Notebook on a 90-residue minibinder for bacterial DNA polymerase subunit beta

The target was DNA polymerase subunit beta from Bacteria, possibly one domain of it: MDVSAETLISQLRQHAPVCSERFGVHSLRLFGSWARGTATSSSDVDLLVAFDGPATARRFYGLQLFLEDLLQQPVDLVTEQALRQELRPAVEADAIPL
The starting binder design was: MRRKLRRIRRIIDEIIDVLMPNDPNAADQVIALLNKILDMLSPSDPLAVYAREMKKIVPSAFGDDYDEEQPERFFYLTRRFQRLMRELQQ

Predicted starting complex, target first:
């Protein structure tokens, strides 16, 4: 069963209210191979998150586990604050708002 | 090696479970769990490098020396650890 990028983006957008209400997600953006259209079935889903308050373990890990269950793919969750400076231009170029 | 990686994965899952309730006693439990991981690895193992860095910041991420920016560093290191574990299983 190959998941298309379109299906993955649709699932993420459909569940954006849950991410906001349960985990305090202010923004979520897809980046990396799924955003570029080069992902394989073994590719991690790279997501950039900003929370509406502190990035607690409950919010961070709760969101990661929820999304892995939803997408049935490994999720590589990165906060906006933790994003390394040298990687930011490439990430911003590819990022798709969800 | 595969049995060892599965045991380490269960310990990482336990660390996450201990941290999610935001219990004030979580820091000591997480340090103990990280020590269990380190006891299973050679000091030069790339997984051990991550685990030592995670252990180093536990007091500032979740303990008495709290700094509001440090939890995100711990989460980043956990992500790198888990990604490396997935790569090693292939």
């Amino acid at each position: 069963m190959d998941v298309s990028a379109e299906t993955l983006i649709s699932q993420l957008r459909q569940h954006a209210p849950v991410c906001s209400e349960r985990f305090g997600v202010h923004s979520l953006r897809l980046f990396g191979s799924w955003a570029r259209g080069t992902a394989t079935s073994s590719s991690d889903v790279d997501l950039l998150v900003a929370f509406d308050g502190p990035a607690t373990a409950r919010r961070f890990y709760g969101l990661q586990l929820f999304l892995e269950d939803l997408l049935q793919q490994p999720v590589d969750l990165v906060t906006e604050q933790a994003l390394r400076q040298e990687l930011r231009p490439a990430v911003e170029a590819d990022a798709i708002p969800l | 090696m595969r049995r060892k990686l599965r045991r380490i994965r269960r310990i990482i899952d336990e660390i996450i479970d201990v941290l999610m309730p935001n219990d004030p006693n979580a820091a000591d439990q997480v340090i103990a769990l990280l020590n269990k991981i380190l006891d299973m690895l050679s000091p030069s193992d790339p997984l051990a490098v991550y685990a030592r860095e995670m252990k180093k910041i536990v007091p500032s991420a979740f303990g008495d020396d709290y700094d509001e920016e440090q939890p995100e560093r711990f989460f980043y290191l956990t992500r790198r650890f888990q990604r490396l574990m997935r790569e090693l299983q292939q």

Everything below, the structures as well as the outcomes, was computed from predicted models and judged at the modelled interface; nothing was measured.

The first candidate carried R86K, on the binder's helix 4. It was expected to be a weaker binder than the starting design, which stayed the best so far. R86 had formed a salt bridge with the target's D44 and packed against P74. K86 kept the positive charge but lost the salt bridge, and only grazed P74. Lysine's single amine probably made a poorer partner here than arginine's broader charged group. Some neighboring contacts shifted too, with binder F75 no longer packing on A55.

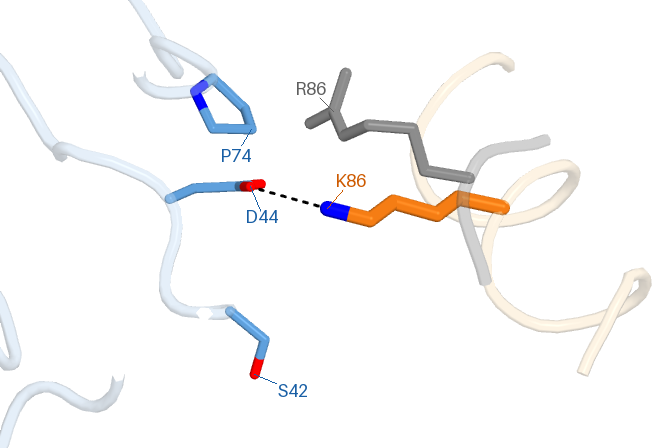
Close-up of R86K beside target residues S42, D44 and P74, with the old side chain in gray, the new one in orange and the target in blue. In every panel, a dashed line is a polar contact in that particular model; the text counts only contacts that most of the models share.

The next change, R83Y, was one turn earlier on helix 4. The modelled interaction got weaker, and the change was not kept. R83 had made salt bridges with three target acids, D44, D46 and D76. Y83 had only a marginal contact with D44. Tyrosine is polar but uncharged, so it probably could not replace the lost charge pairing.

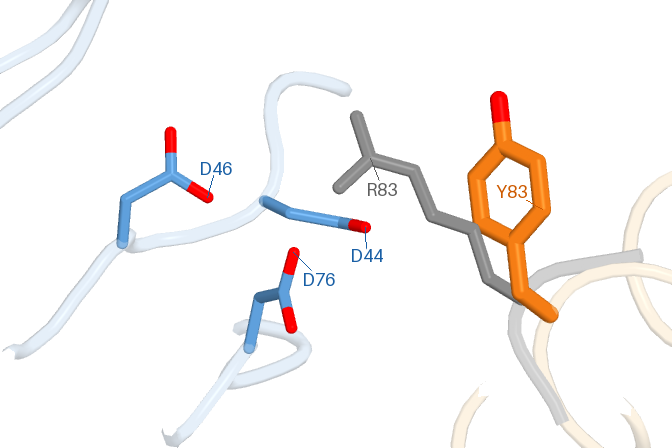
Close-up of R83Y beside target residues D44, D46 and D76.

Two changes came together in the following candidate: D17E on helix 1 and E72N on helix 4. The pair was expected to enhance affinity and became the best design so far. Residue 17 had no steady contact with the target as either D or E. At 72, glutamate had hydrogen-bonded to T79 and packed on A55, T79 and Q81; asparagine kept the hydrogen bond and the packing on T79 and Q81, but gave up A55. Perhaps a neutral, shorter side chain suited this polar spot better, though the pair was never split, so neither change can claim the gain alone.

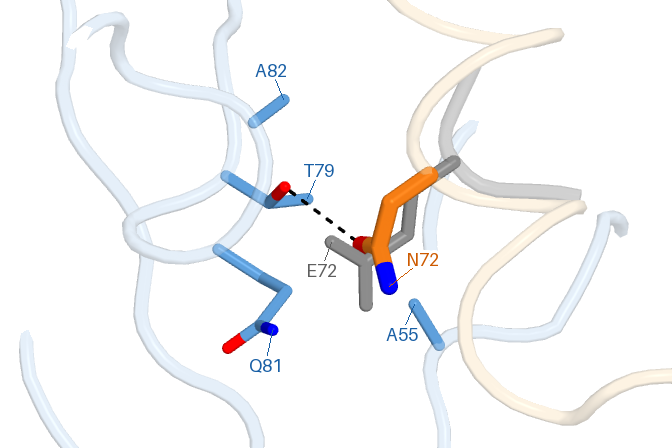
Close-up of E72N beside target residues A55, T79, Q81 and A82.

L19F then placed a larger, aromatic side chain on helix 1. It was expected to be a much weaker binder, and the best design so far was unchanged. L19 had made only light contact with the target's A57 and Y61. With F19, the model no longer placed the binder on the target with any confidence, so there were no new contacts to compare. The added bulk may have been hard to fit at this spot.

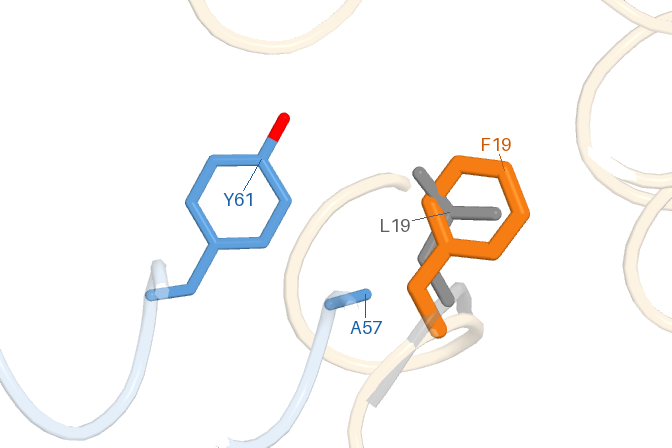
Close-up of L19F beside target residues A57 and Y61.

F75I swapped an aromatic ring on helix 4 for a branched aliphatic side chain. The predicted loss of affinity was large, and F75 was retained. That phenylalanine had packed across five target residues: A55, T56, A57, F60 and Y61. With I75 the predicted placement became unreliable. Isoleucine is greasy but has no ring, which suggests that hydrophobicity alone was not enough here.

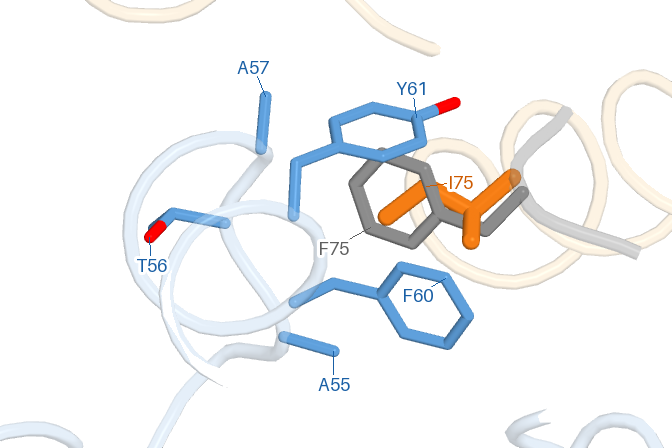
Close-up of F75I beside target residues A55, T56, A57, F60 and Y61.

F75L tried the other common aliphatic side chain at the same position. It too was expected to be a far weaker binder, and was dropped. Against the same five-residue patch, L75 left the model without a trustworthy arrangement of the two chains. Leucine is also hydrophobic but not aromatic, so the result fits the idea that a flat ring is needed beside F60 and Y61.

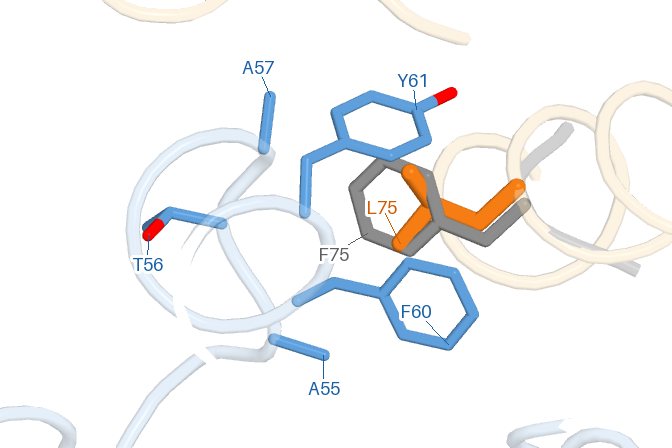
Close-up of F75L beside target residues A55, T56, A57, F60 and Y61.

The next candidate combined N72V and R83L, both on helix 4. Together they were expected to reduce affinity, and neither was carried forward. N72 had hydrogen-bonded to T79 and packed on T79 and Q81; V72 packed on T79 and A82 without the hydrogen bond. R83 lost its salt bridges with D44, D46 and D76, and L83 found no steady contact in their place. Replacing polar and charged groups with greasy ones probably left the target's polar groups unanswered, but the pair does not show which change cost more.

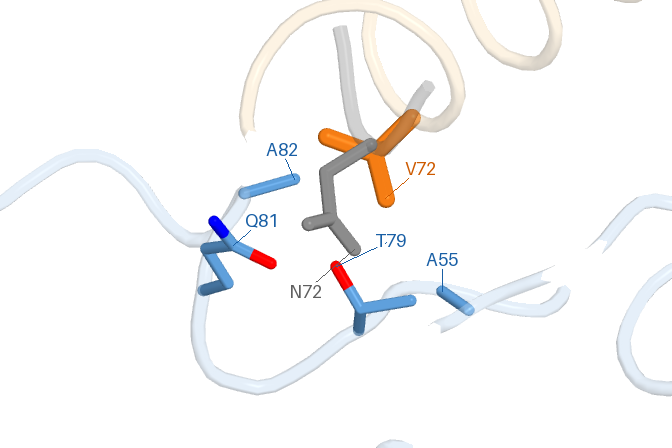
Close-up of N72V beside target residues A55, T79, Q81 and A82.

R73Y changed the neighbor of N72 on helix 4. The modelled interaction got stronger, and this became the best design so far. R73 had made no steady contact with the target. Y73 packed on A82, and its side chain hydrogen-bonded to the backbone of Q81. Tyrosine offers both a ring and a hydroxyl, which probably let it use a spot where arginine had found no partner.

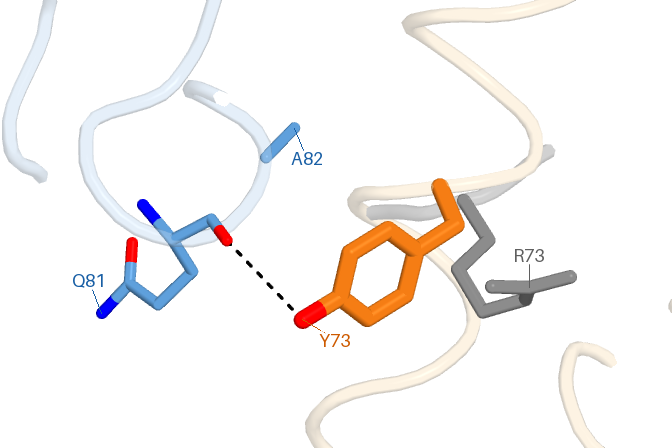
Close-up of R73Y beside target residues Q81 and A82.

L19Y returned to helix 1 with another aromatic side chain. It was expected to bind far more weakly, so L19 stayed. The leucine's contacts with A57 and Y61 were slight to begin with, and Y19 again left no dependable placement to examine. Like phenylalanine, tyrosine is much bulkier than leucine, so size is a plausible reason for both results.

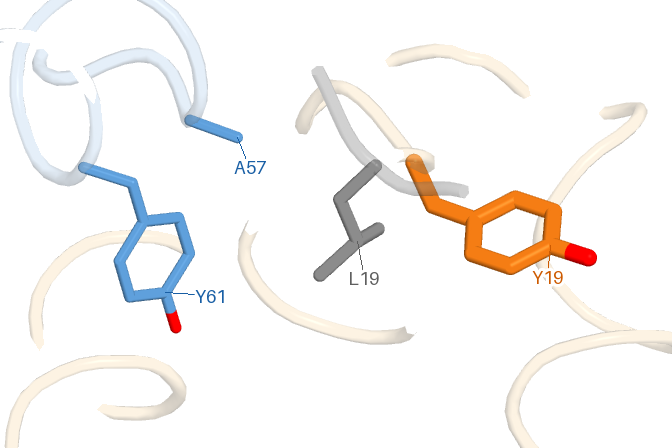
Close-up of L19Y, laid onto the earlier design's pose, beside target residues A57 and Y61.

R79T shortened a long, charged side chain on helix 4. This was expected to enhance affinity, and it became the best design so far. R79 had paired with D76 in a salt bridge, hydrogen-bonded to Q64 and to the backbone of V75, and packed on F60 and Q64. T79 kept the packing on F60 and hydrogen-bonded to D76, while binder Q82 gained a hydrogen bond to Q64. Fewer contacts at 79 do not obviously explain a gain; one possibility is that a small polar group was enough there, since R83 still paired with D76.

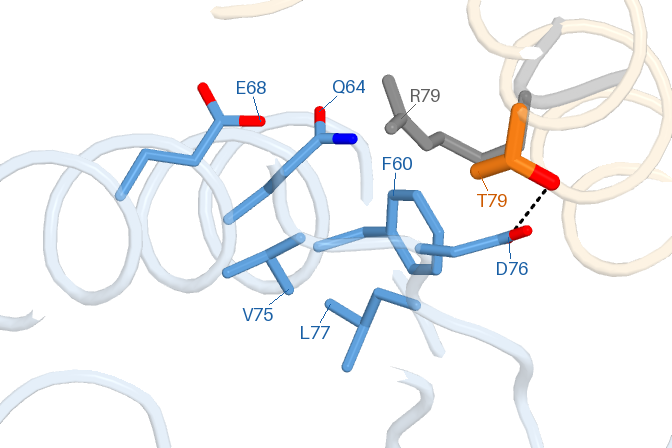
Close-up of R79T beside target residues F60, Q64, E68, V75, D76 and L77.

F75W and T79F were then tried together on helix 4. The pair was expected to be a much weaker binder, and both were rejected. W75 kept its packing on A57, F60 and Y61 and its side chain hydrogen-bonded to the backbone of A55, but packing on A55 and T56 was gone. F79 packed on D76, losing threonine's hydrogen bond to that acid and its contact with F60. Elsewhere, M20 and T78 each lost a contact with Y61. The larger rings may have crowded the interface, though the blame cannot be divided between them.

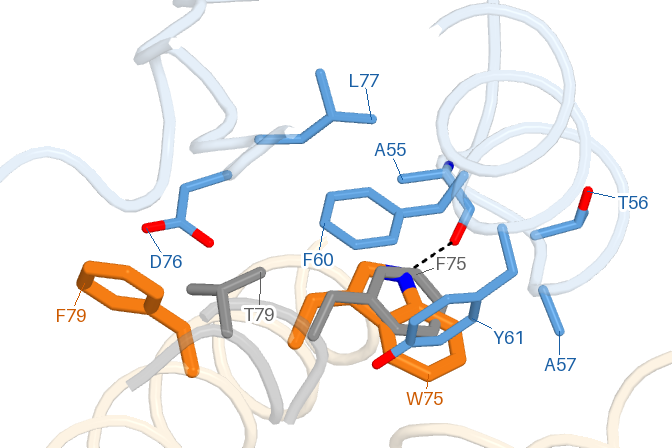
Close-up of F75W and T79F beside target residues A55, T56, A57, F60, Y61, D76 and L77.

R6E reversed a charge near the start of helix 1. Predicted affinity was essentially unchanged, and the best design so far was kept as it was. Neither R6 nor E6 had a steady contact with the target, which is probably why even a full charge reversal mattered so little.

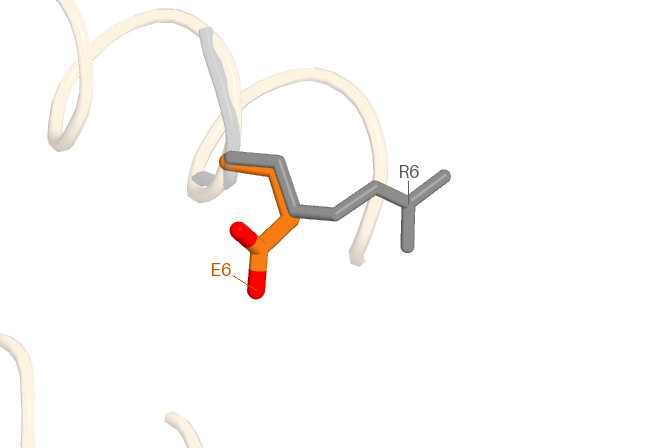
Close-up of R6E, where no target residue is close enough to be drawn.

N72G stripped the side chain from position 72. The candidate was expected to be a far weaker binder, and N72 was kept. The asparagine's hydrogen bond to T79 and its packing on T79 and Q81 disappeared, leaving G72 with faint contacts to A55, T79 and A82. F75 also lost A55, T78 stopped packing on Y61, and Q82 lost its hydrogen bond to Q64. Glycine has no side chain to offer and tends to loosen helices, either of which could have contributed.

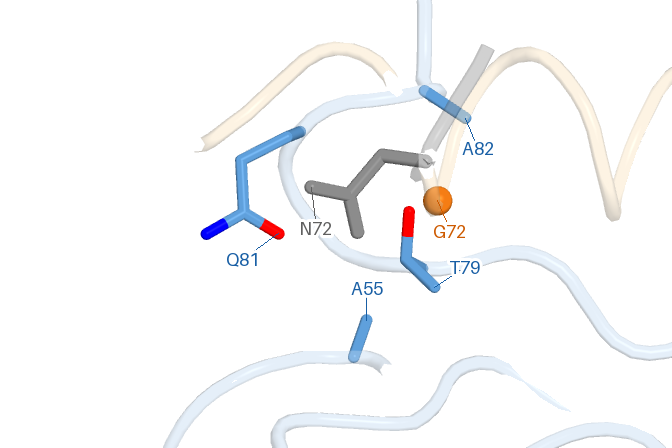
Close-up of N72G beside target residues A55, T79, Q81 and A82.

Two charge reversals on helix 4, E69R and R83E, made up the next candidate. The modelled interaction got much weaker, and neither was adopted. Residue 69 made only slight contact with Q81 before and after. At 83, the salt bridges with D44, D46 and D76 were replaced by a glutamate sitting close to D44 and D76, negative against negative. That repulsion is the likeliest cause, although the two changes were not tested apart.

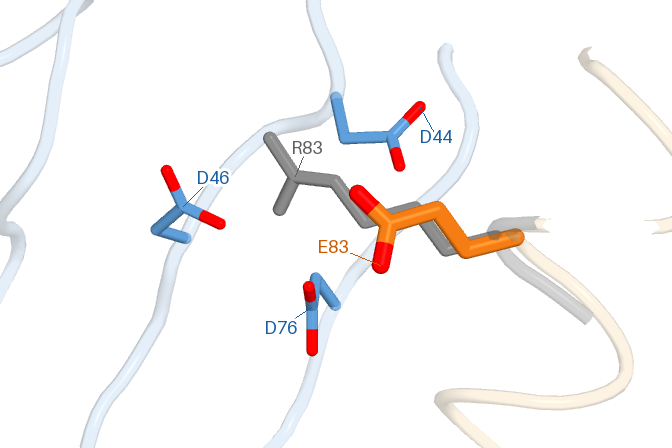
Close-up of R83E beside target residues D44, D46 and D76.

I16Y and M20L, both on helix 1, were tried as a pair. They were expected to reduce affinity, and the best design so far stood. Y16 still packed on Y61, as I16 had. M20 had packed on R58 and Y61; L20 packed on A57 and R58 instead. The loss of M20's contact with Y61 may have mattered, but the contacts do not settle which change was responsible.

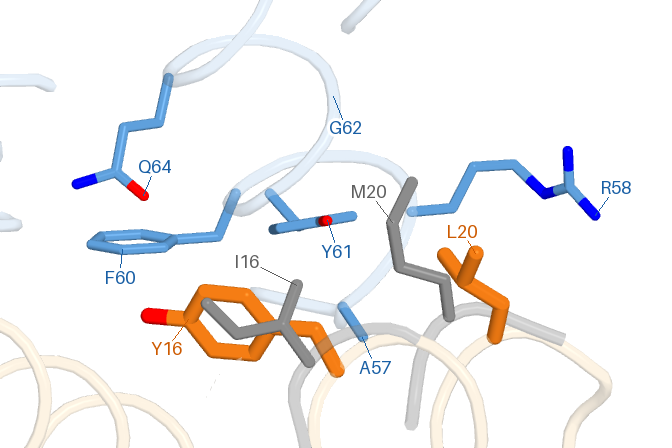
Close-up of I16Y and M20L beside target residues A57, R58, F60, Y61, G62 and Q64.

R83K kept the positive charge at position 83 with a different side chain. It was expected to bind about as well as the best design so far, which was not replaced. R83 had paired with D44, D46 and D76, while K83 kept only the salt bridge with D44. Retaining a positive charge among these acids was probably what mattered most.

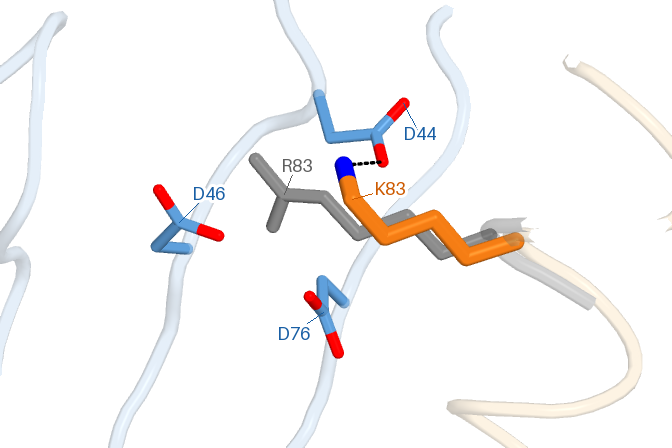
Close-up of R83K beside target residues D44, D46 and D76.

N72M put a long, flexible, greasy side chain at position 72. It was expected to be a weaker binder, and asparagine stayed. M72 packed on A55 and Q81 but had no hydrogen bond to T79, and it no longer packed on T79. Nearby, Y73 lost A82 and Y76 lost V78. Methionine cannot replace asparagine's polar contact, which probably counted for more than the added bulk.

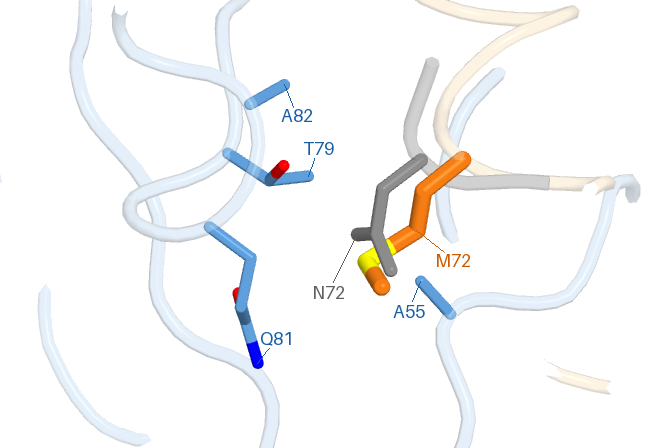
Close-up of N72M beside target residues A55, T79, Q81 and A82.

The overall best was therefore the candidate made with R79T, which also carried D17E, E72N and R73Y. It was expected to be a far stronger binder than the starting design, and its modelled interface was confident. Its sequence was: MRRKLRRIRRIIDEIIEVLMPNDPNAADQVIALLNKILDMLSPSDPLAVYAREMKKIVPSAFGDDYDEEQPNYFFYLTTRFQRLMRELQQ

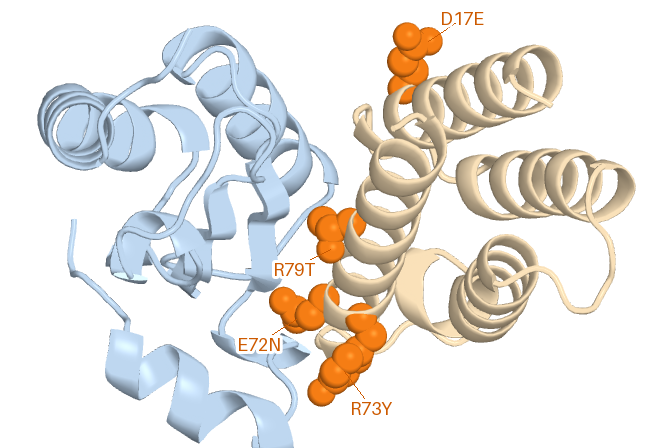
The whole final complex, with the target in pale blue, the binder in pale orange and the side chains that differ from the start as orange spheres.

Taken together, the predictions favor a binder whose helix 4 carries most of the interface, with helix 1 in support. At the center, position 75 wants phenylalanine packed against A55, T56, A57, F60 and Y61: isoleucine and leucine both failed badly, and tryptophan did so alongside T79F. Facing the target's acids D44, D46 and D76, position 83 wants a positive charge. Arginine and lysine were predicted to be nearly equal there, tyrosine was worse, and leucine and glutamate fared poorly in paired changes. At 86, by contrast, arginine was favored over lysine.

Position 72 wants a side chain that can hydrogen-bond to T79. Asparagine outdid glycine and methionine, and valine in a pair; its edge over glutamate is less certain, because D17E came with it. Tyrosine is favored at 73, beside Q81 and A82, and threonine at 79, near F60 and D76. On helix 1, I16 and M20 pack on Y61 and are best left alone, while 19 should stay leucine rather than take a large ring. The main things to avoid are negative charge near the target's acids, greasy replacements where polar contacts are made, and loss of the ring at 75.